Designing a minibinder against a BLUF domain-containing protein

The site on this BLUF domain-containing protein posed a problem of mixed chemistry. Its helices exposed leucines and isoleucines beside charged side chains, and nearby loops added both nonpolar and polar groups. A binder had to cover greasy surface while leaving the polar groups with partners or access to water.

Target sequence: MSLFRIVYVSDAVGDAGVGLLPLIDIIGASDRNNRRDHVTGVLMRHDGRFFQAIEGARVDLDRLLGRLRADRRHTNIRILADLVIDQRLFPGWAMAQMDASPGLERLLSEGLDHPSASASADRIVSEASRSLAAVS

Starting binder, 78 residues: NKEEEELEFLRTGLRIFRLRVKQLKKLGSSEEEFEDLFEERKEALEILRKKFGKTEAIEEMMKEFEEDIEREEEEVRQ

Predicted structure:
Amino acid sequence: MSLFRIVYVSDAVGDAGVGLLPLIDIIGASDRNNRRDHVTGVLMRHDGRFFQAIEGARVDLDRLLGRLRADRRHTNIRILADLVIDQRLFPGWAMAQMDASPGLERLLSEGLDHPSASASADRIVSEASRSLAAVS
Amino acid sequence: NKEEEELEFLRTGLRIFRLRVKQLKKLGSSEEEFEDLFEERKEALEILRKKFGKTEAIEEMMKEFEEDIEREEEEVRQ
């Protein structure tokens, strides 16, 4: 079975983009579901957007993406990457929540609406993975 | 049941808090950034204390969360 990573950005709806309590709710449900389905990943929230990377088997990621598209807390899901991968970048993290570091803020705000959005997404994912490894 | 959901919510919040503290420490963040984080979490716990049930388990989890915040505050100020 091949392993995949999907990376997307979306627009948060209402308080989901800023409130701590909605964020806790999102992360809790994600952690529970992803542990069940052997999915790993990271979620960032910045400037009213969600940026997420998810890793797992094709069928599990496609089912999760279906749920994400039905989730009314965000809209305008844009797939930035859908890759076959050799190993997980977020092993042990059913859903890590990270805030943007100063170096990533501009990429999250501006770099994902540009022709180079894929490269920006790669940089964000790589930095998030490195940061999580450093605090594990 | 409602208590289990409330406990899971608090555990998730504590896990997010602990990770955020580690991230701020790794980034060499300012005392002000830490204080903003601590204030936000204290305010959230006040809201939840009014909203959630008053069971022993809930009160113990909220107390654990509050103590964790206080411990990190003391560490940052040293």
């Amino acid at each position: 079975m091949s392993l995949f990573r999907i990376v997307y950005v979306s627009d948060a709806v209402g308080d989901a983009g800023v409130g701590l309590l909605p964020l806790i709710d999102i992360i809790g449900a994600s952690d529970r579901n992803n542990r069940r389905d052997h999915v790993t990943g990271v979620l960032m929230r910045h400037d009213g957007r969600f940026f997420q990377a998810i890793e797992g088997a094709r069928v599990d990621l496609d089912r999760l993406l279906g749920r994400l598209r039905a989730d009314r807390r965000h809209t305008n899901i844009r797939i930035l990457a859908d890759l076959v991968i050799d190993q997980r970048l977020f092993p042990g993290w059913a859903m890590a929540q990270m805030d943007a570091s100063p170096g990533l803020e501009r990429l999250l705000s501006e770099g994902l609406d540009h022709p180079s959005a894929s490269a920006s997404a790669d940089r964000i994912v790589s930095e998030a993975s490195r940061s999580l490894a450093a605090v594990s | 049941n409602k208590e289990e959901e409330e406990l899971e919510f608090l555990r998730t919040g504590l896990r997010i808090f602990r990770l955020r503290v580690k991230q701020l420490k790794k980034l060499g963040s300012s005392e002000e950034e830490f204080e903003d984080l601590f204030e936000e979490r204290k305010e959230a716990l006040e809201i939840l204390r009014k909203k959630f049930g008053k069971t022993e388990a809930i009160e113990e989890m909220m107390k654990e969360f509050e103590e964790d915040i206080e411990r990190e505050e003391e560490e940052v100020r040293q």

All structures and effects described here were computational, with each outcome decided by a prediction and none by an assay.

In the starting model, the binder's first helix made most of the contacts. Its Phe9, Thr12 and Ile16 gathered around target Ile24, while its Glu8, Arg15 and Arg20 formed salt bridges to target Arg32, Asp31 and Asp99, respectively. The second helix lay against target Leu20 and Leu21. Each round mutated the best design so far.

1. The bottom line on E74K was far poorer predicted binding. Glu74, in the binder's third helix, had made no steady contact with the target, yet the variant could not be placed on the target with confidence. The contacts did not explain this result, and the starting design was kept.

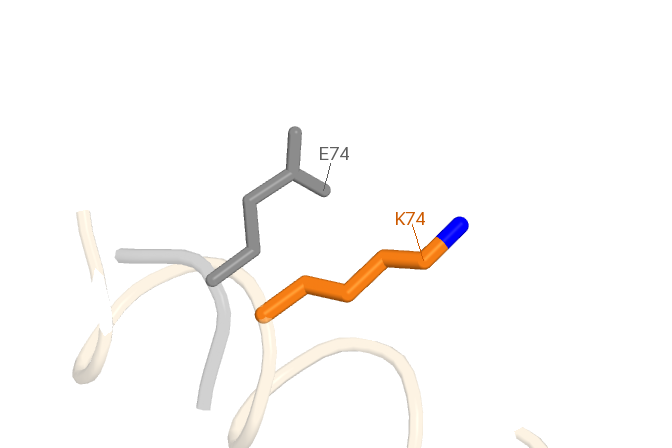
The site of E74K, with the old side chain gray and the new one orange; target residues, blue in close-ups, were too distant to draw. The close-ups each come from a single predicted structure, whose polar contacts are dashed; the description keeps to bonds found in a majority of the models.

2. Next to the best design so far, the variant with R41K and L48Y was predicted to bind far worse. In the binder's second helix, Arg41 had rested on target Leu20 and Leu48 on target Leu21. The variant had no reliable bound arrangement, so its new contacts were unknown. A bulky tyrosine may have fitted poorly against Leu21, but the mutations were not tested separately, and both were dropped.

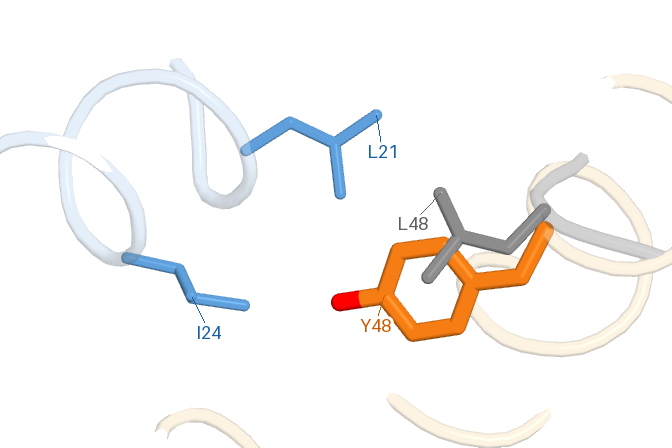
L48Y, with the variant laid onto the earlier design's pose, beside target Leu21 and Ile24.

3. Judged against the best design so far, R20K with R41Y conferred improved predicted binding. Binder Lys20 kept the salt bridge to target Asp99, Tyr41 took over the contact with target Leu20, and binder Gln23 gained a hydrogen bond to the Asp99 backbone. An aromatic ring plausibly covered leucine better than a charged, flexible arginine had, although neither mutation could be credited alone. Both were carried forward.

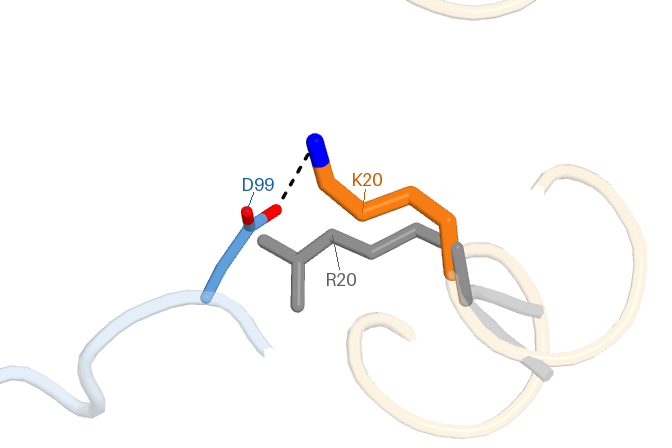
R20K beside target Asp99.

4. When introduced into this binder, E8R and L19N greatly impaired modelled binding. In the first helix, Glu8 by now only grazed target Gly28 and Arg32, and its replacement brushed Arg32, bringing like charges near each other. Binder Leu19 had lain against target Trp93 and Leu132, whereas the polar Asn19 kept only Trp93. Binder Lys22 also lost target Val135, and Gln23 lost its new hydrogen bond. Repulsion, reduced nonpolar contact or both may have been responsible, and neither mutation was kept.

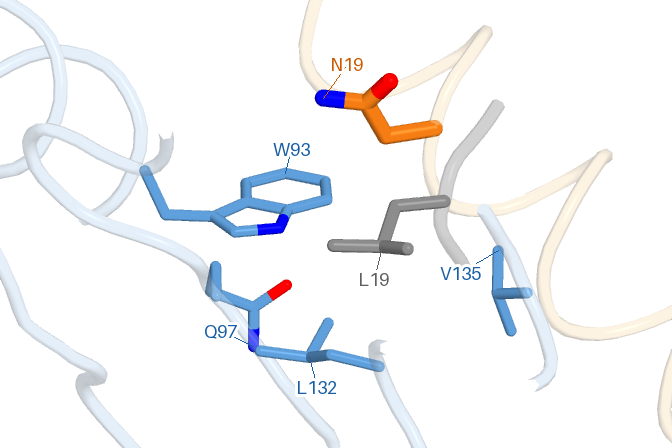
L19N among target Trp93, Gln97, Leu132 and Val135.

5. For F9L with E40D, the predicted binding verdict was strongly unfavorable. Binder Phe9 had spanned target Leu21, Ile24 and Asp25, but the smaller leucine no longer reached Leu21. In the second helix, shortening Glu40 to aspartate left only a glancing contact with target Leu20. Both changes probably uncovered nonpolar surface, and a new contact between binder Ala44 and target Leu21 evidently did not compensate. The pair was discarded.

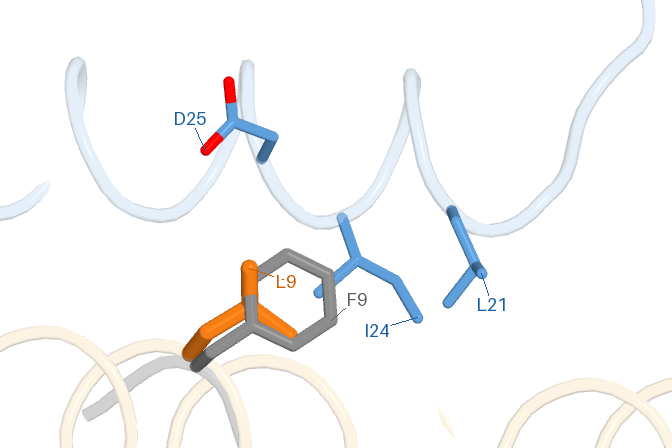
F9L with target Leu21, Ile24 and Asp25.

6. The bottom line on K20Q was improved predicted binding. Binder Lys20 had formed a salt bridge with target Asp99. Gln20 instead lay against target Gln97 and hydrogen-bonded to it, and binder Ile16 also came into contact with Gln97. A neutral amide costs less to withdraw from water than a charged group, which may explain why giving up a salt bridge paid. The mutation was carried forward.

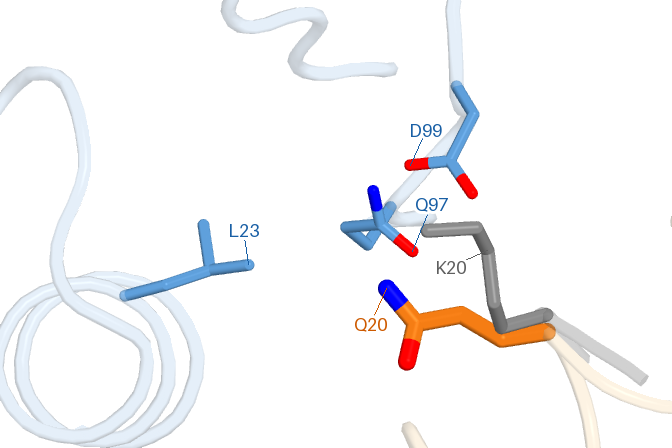
K20Q with target Leu23, Gln97 and Asp99.

7. Next to the best design so far, the I16L variant was predicted to bind about equally well. Binder Ile16 had touched target Ile24, Ile27 and Gln97. Leucine kept Gln97 but exchanged the isoleucines for target Leu23, while binder Leu19 also reached Gln97. One set of nonpolar contacts apparently substituted for another, and Ile16 stayed.

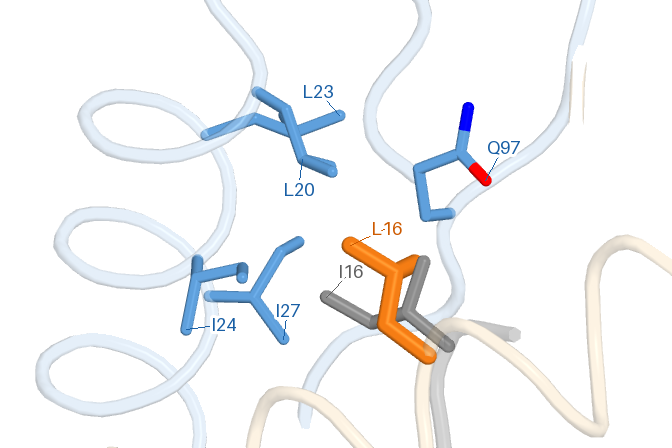
I16L among target Leu20, Leu23, Ile24, Ile27 and Gln97.

8. Judged against the best design so far, E31K conferred no appreciable change in computed binding. Neither glutamate nor lysine at this position in the binder's second helix made steady contact with the target, which probably explained the tolerance. The mutation was not retained.

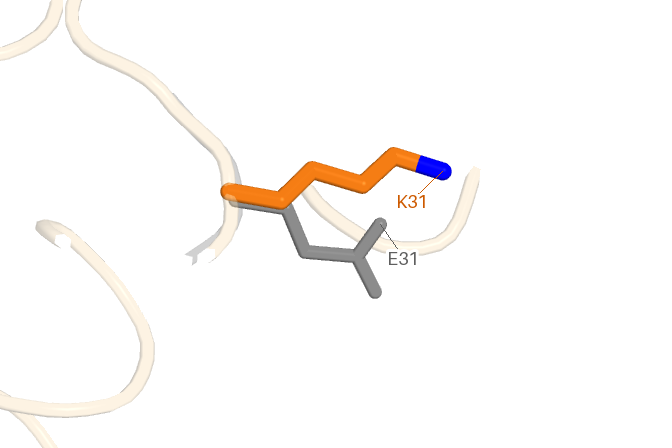
The site of E31K, with no target residue near enough to draw.

9. When introduced together, F9I and L19Q severely impaired predicted binding. Where binder Phe9 had covered target Leu21, Ile24 and Asp25, isoleucine merely skimmed the last two. Binder Gln19 still met target Trp93, as leucine had, but binder Ile16 lost target Gln97. As in round 5, removing the broad aromatic ring was a plausible cause, although a polar residue at position 19 could also have contributed. Both mutations were dropped.

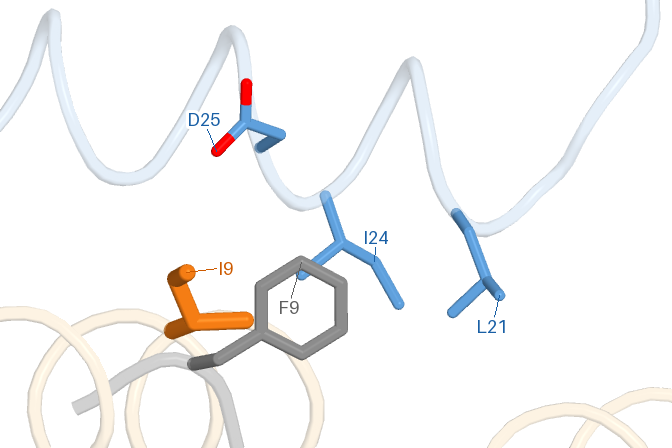
F9I with target Leu21, Ile24 and Asp25.

10. For L19M with L48D, the computed binding verdict was strongly unfavorable. Binder Met19 kept the contact with target Trp93 and added Val135, while binder Gln23 lost target Met98. In the second helix, Asp48 scarcely reached target Leu21, on which Leu48 had rested. A short, charged side chain facing leucine seemed the likelier fault, but the methionine was never tested alone. Neither mutation was kept.

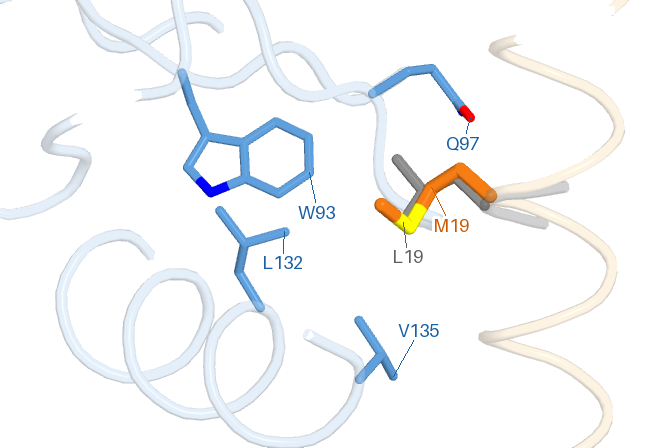
L19M among target Trp93, Gln97, Leu132 and Val135.

11. The bottom line on E46K was that predicted binding was essentially unaffected. Although its neighbors in the binder's second helix touched the target, position 46 made no lasting contact with either side chain in place. Glu46 remained.

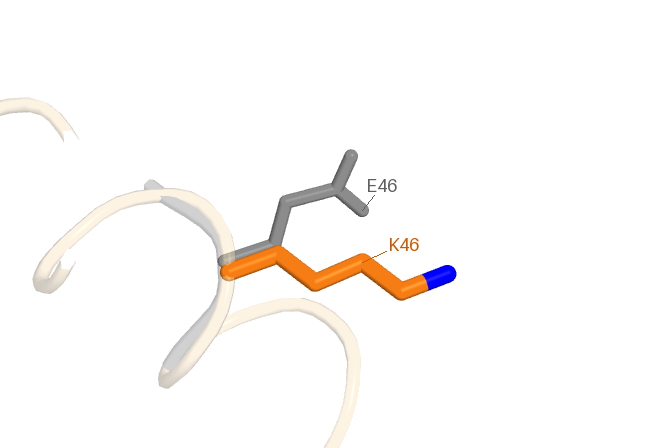
The site of E46K, with no target residue within drawing range.

12. Next to the best design so far, the E60K variant was expected to bind about as well. This third-helix position did not engage the target before or after the mutation, which was not adopted. The same substitution in the same helix had fared very differently in round 1, suggesting that net charge alone did not account for that result.

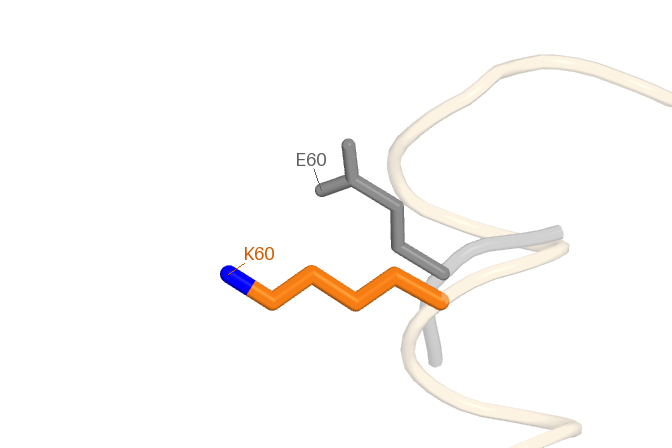
The site of E60K, with no target residue close enough to show.

13. Judged against the best design so far, I16L with L19Q conferred diminished predicted binding. Binder Leu16 again traded target Ile24 and Ile27 for Leu23, and binder Gln19 stayed against target Trp93. Because I16L alone had been neutral, the loss pointed to L19Q, at least in this combination. A polar amide was probably a poorer partner than leucine for the tryptophan ring, even though the contact persisted. The pair was set aside.

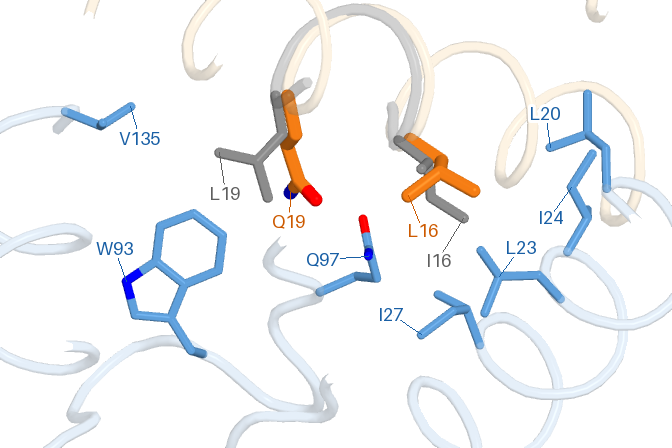
I16L and L19Q with target residues including Leu23, Ile24, Ile27, Trp93 and Gln97.

14. When introduced into this binder, K26Y and L27A improved modelled binding. Late in the first helix, Tyr26 lay against target Ala134 and Val135, as lysine had. Neither Leu27, at this stage, nor its alanine replacement held a steady target contact, and binder Ile16 lost target Gln97. The ring may have suited those small nonpolar target residues better than lysine did, but a contribution from Ala27 could not be excluded. Both mutations were carried forward.

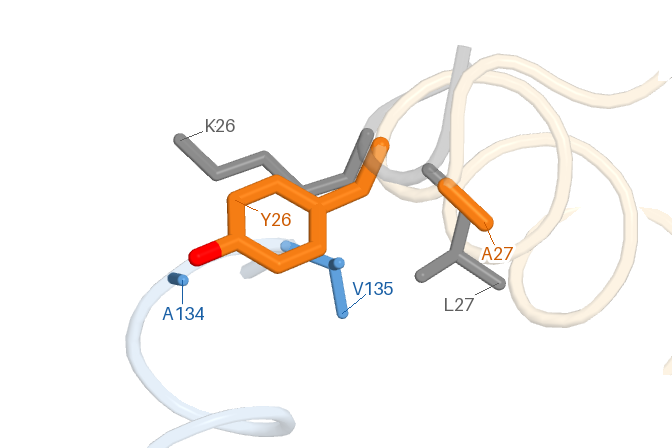
K26Y and L27A with target Ala134 and Val135.

15. For E40L, the predicted binding verdict was neutral. Binder Leu40 rested on target Leu20, as glutamate had, while binder Ala44 and Ile47 lost contact with target Leu21. Any benefit from a greasier side chain may have been offset by those losses further along the second helix. Glu40 was retained.

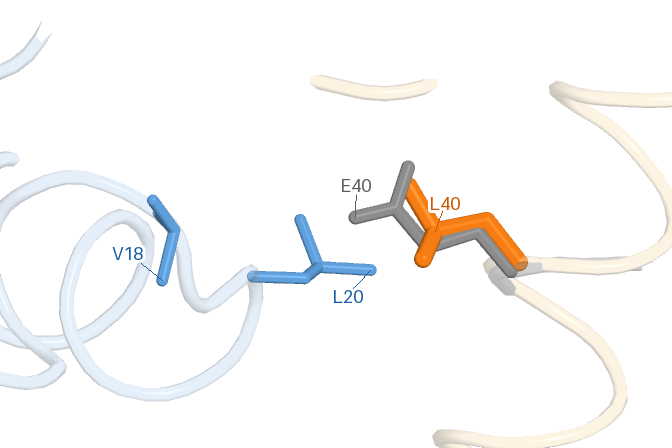
E40L beside target Val18 and Leu20.

16. The bottom line on Q23V with L48N was far poorer predicted binding. Binder Gln23 had hydrogen-bonded to the backbone of target Gln97 and Asp99 and lain against Met98 and Asp99. Valine, whose side chain cannot form such bonds, only grazed target Met98 and Val135. Binder Asn48 also gave up most of leucine's contact with target Leu21. Either loss could have explained the result, and both mutations were discarded.

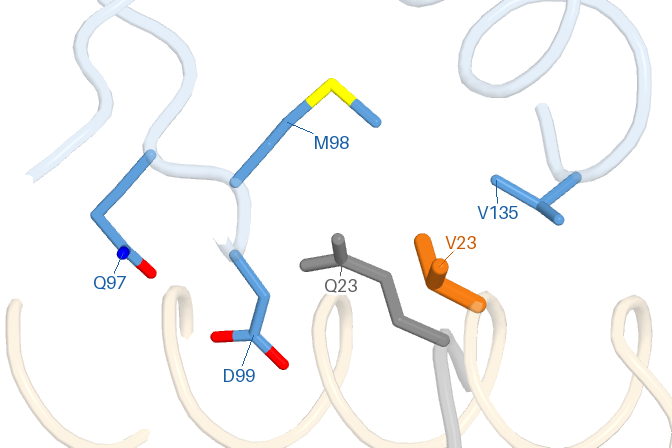
Q23V with target Gln97, Met98, Asp99 and Val135.

The best design overall came from round 14 and differed from the start by R20Q, K26Y, L27A and R41Y. It was predicted to bind far better than the starting design, with a confidently modelled interface.

Final sequence: NKEEEELEFLRTGLRIFRLQVKQLKYAGSSEEEFEDLFEEYKEALEILRKKFGKTEAIEEMMKEFEEDIEREEEEVRQ

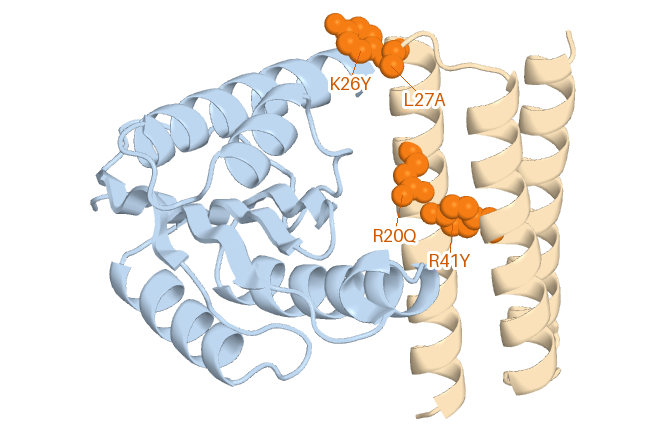
The final complex, with the target pale blue, the binder pale orange and the side chains that differed from the start as orange spheres.

Taken together, the predictions favored broad nonpolar cover of the target helix bearing Leu20, Leu21, Ile24 and Ile27. The binder supplied it with an aromatic Phe9, with Thr12, and with isoleucine or leucine at 16, supported from the second helix by Tyr41, Leu48 and glutamate or leucine at 40. Binder Leu19 and Tyr26 extended that cover to target Trp93, Leu132, Ala134 and Val135. At the target loop from Gln97 to Asp99, the predictions favored neutral, hydrogen-bonding glutamines at binder positions 20 and 23, while binder Glu8 and Arg15 paired with target Arg32 and Asp31.

The predictions disfavored a polar residue at binder position 19 and, for unexplained reasons, lysine at 74. On the weaker evidence of paired mutations, they also argued against smaller side chains at 9, valine at 23, arginine at 8, aspartate at 40, and polar, charged or bulky replacements for Leu48.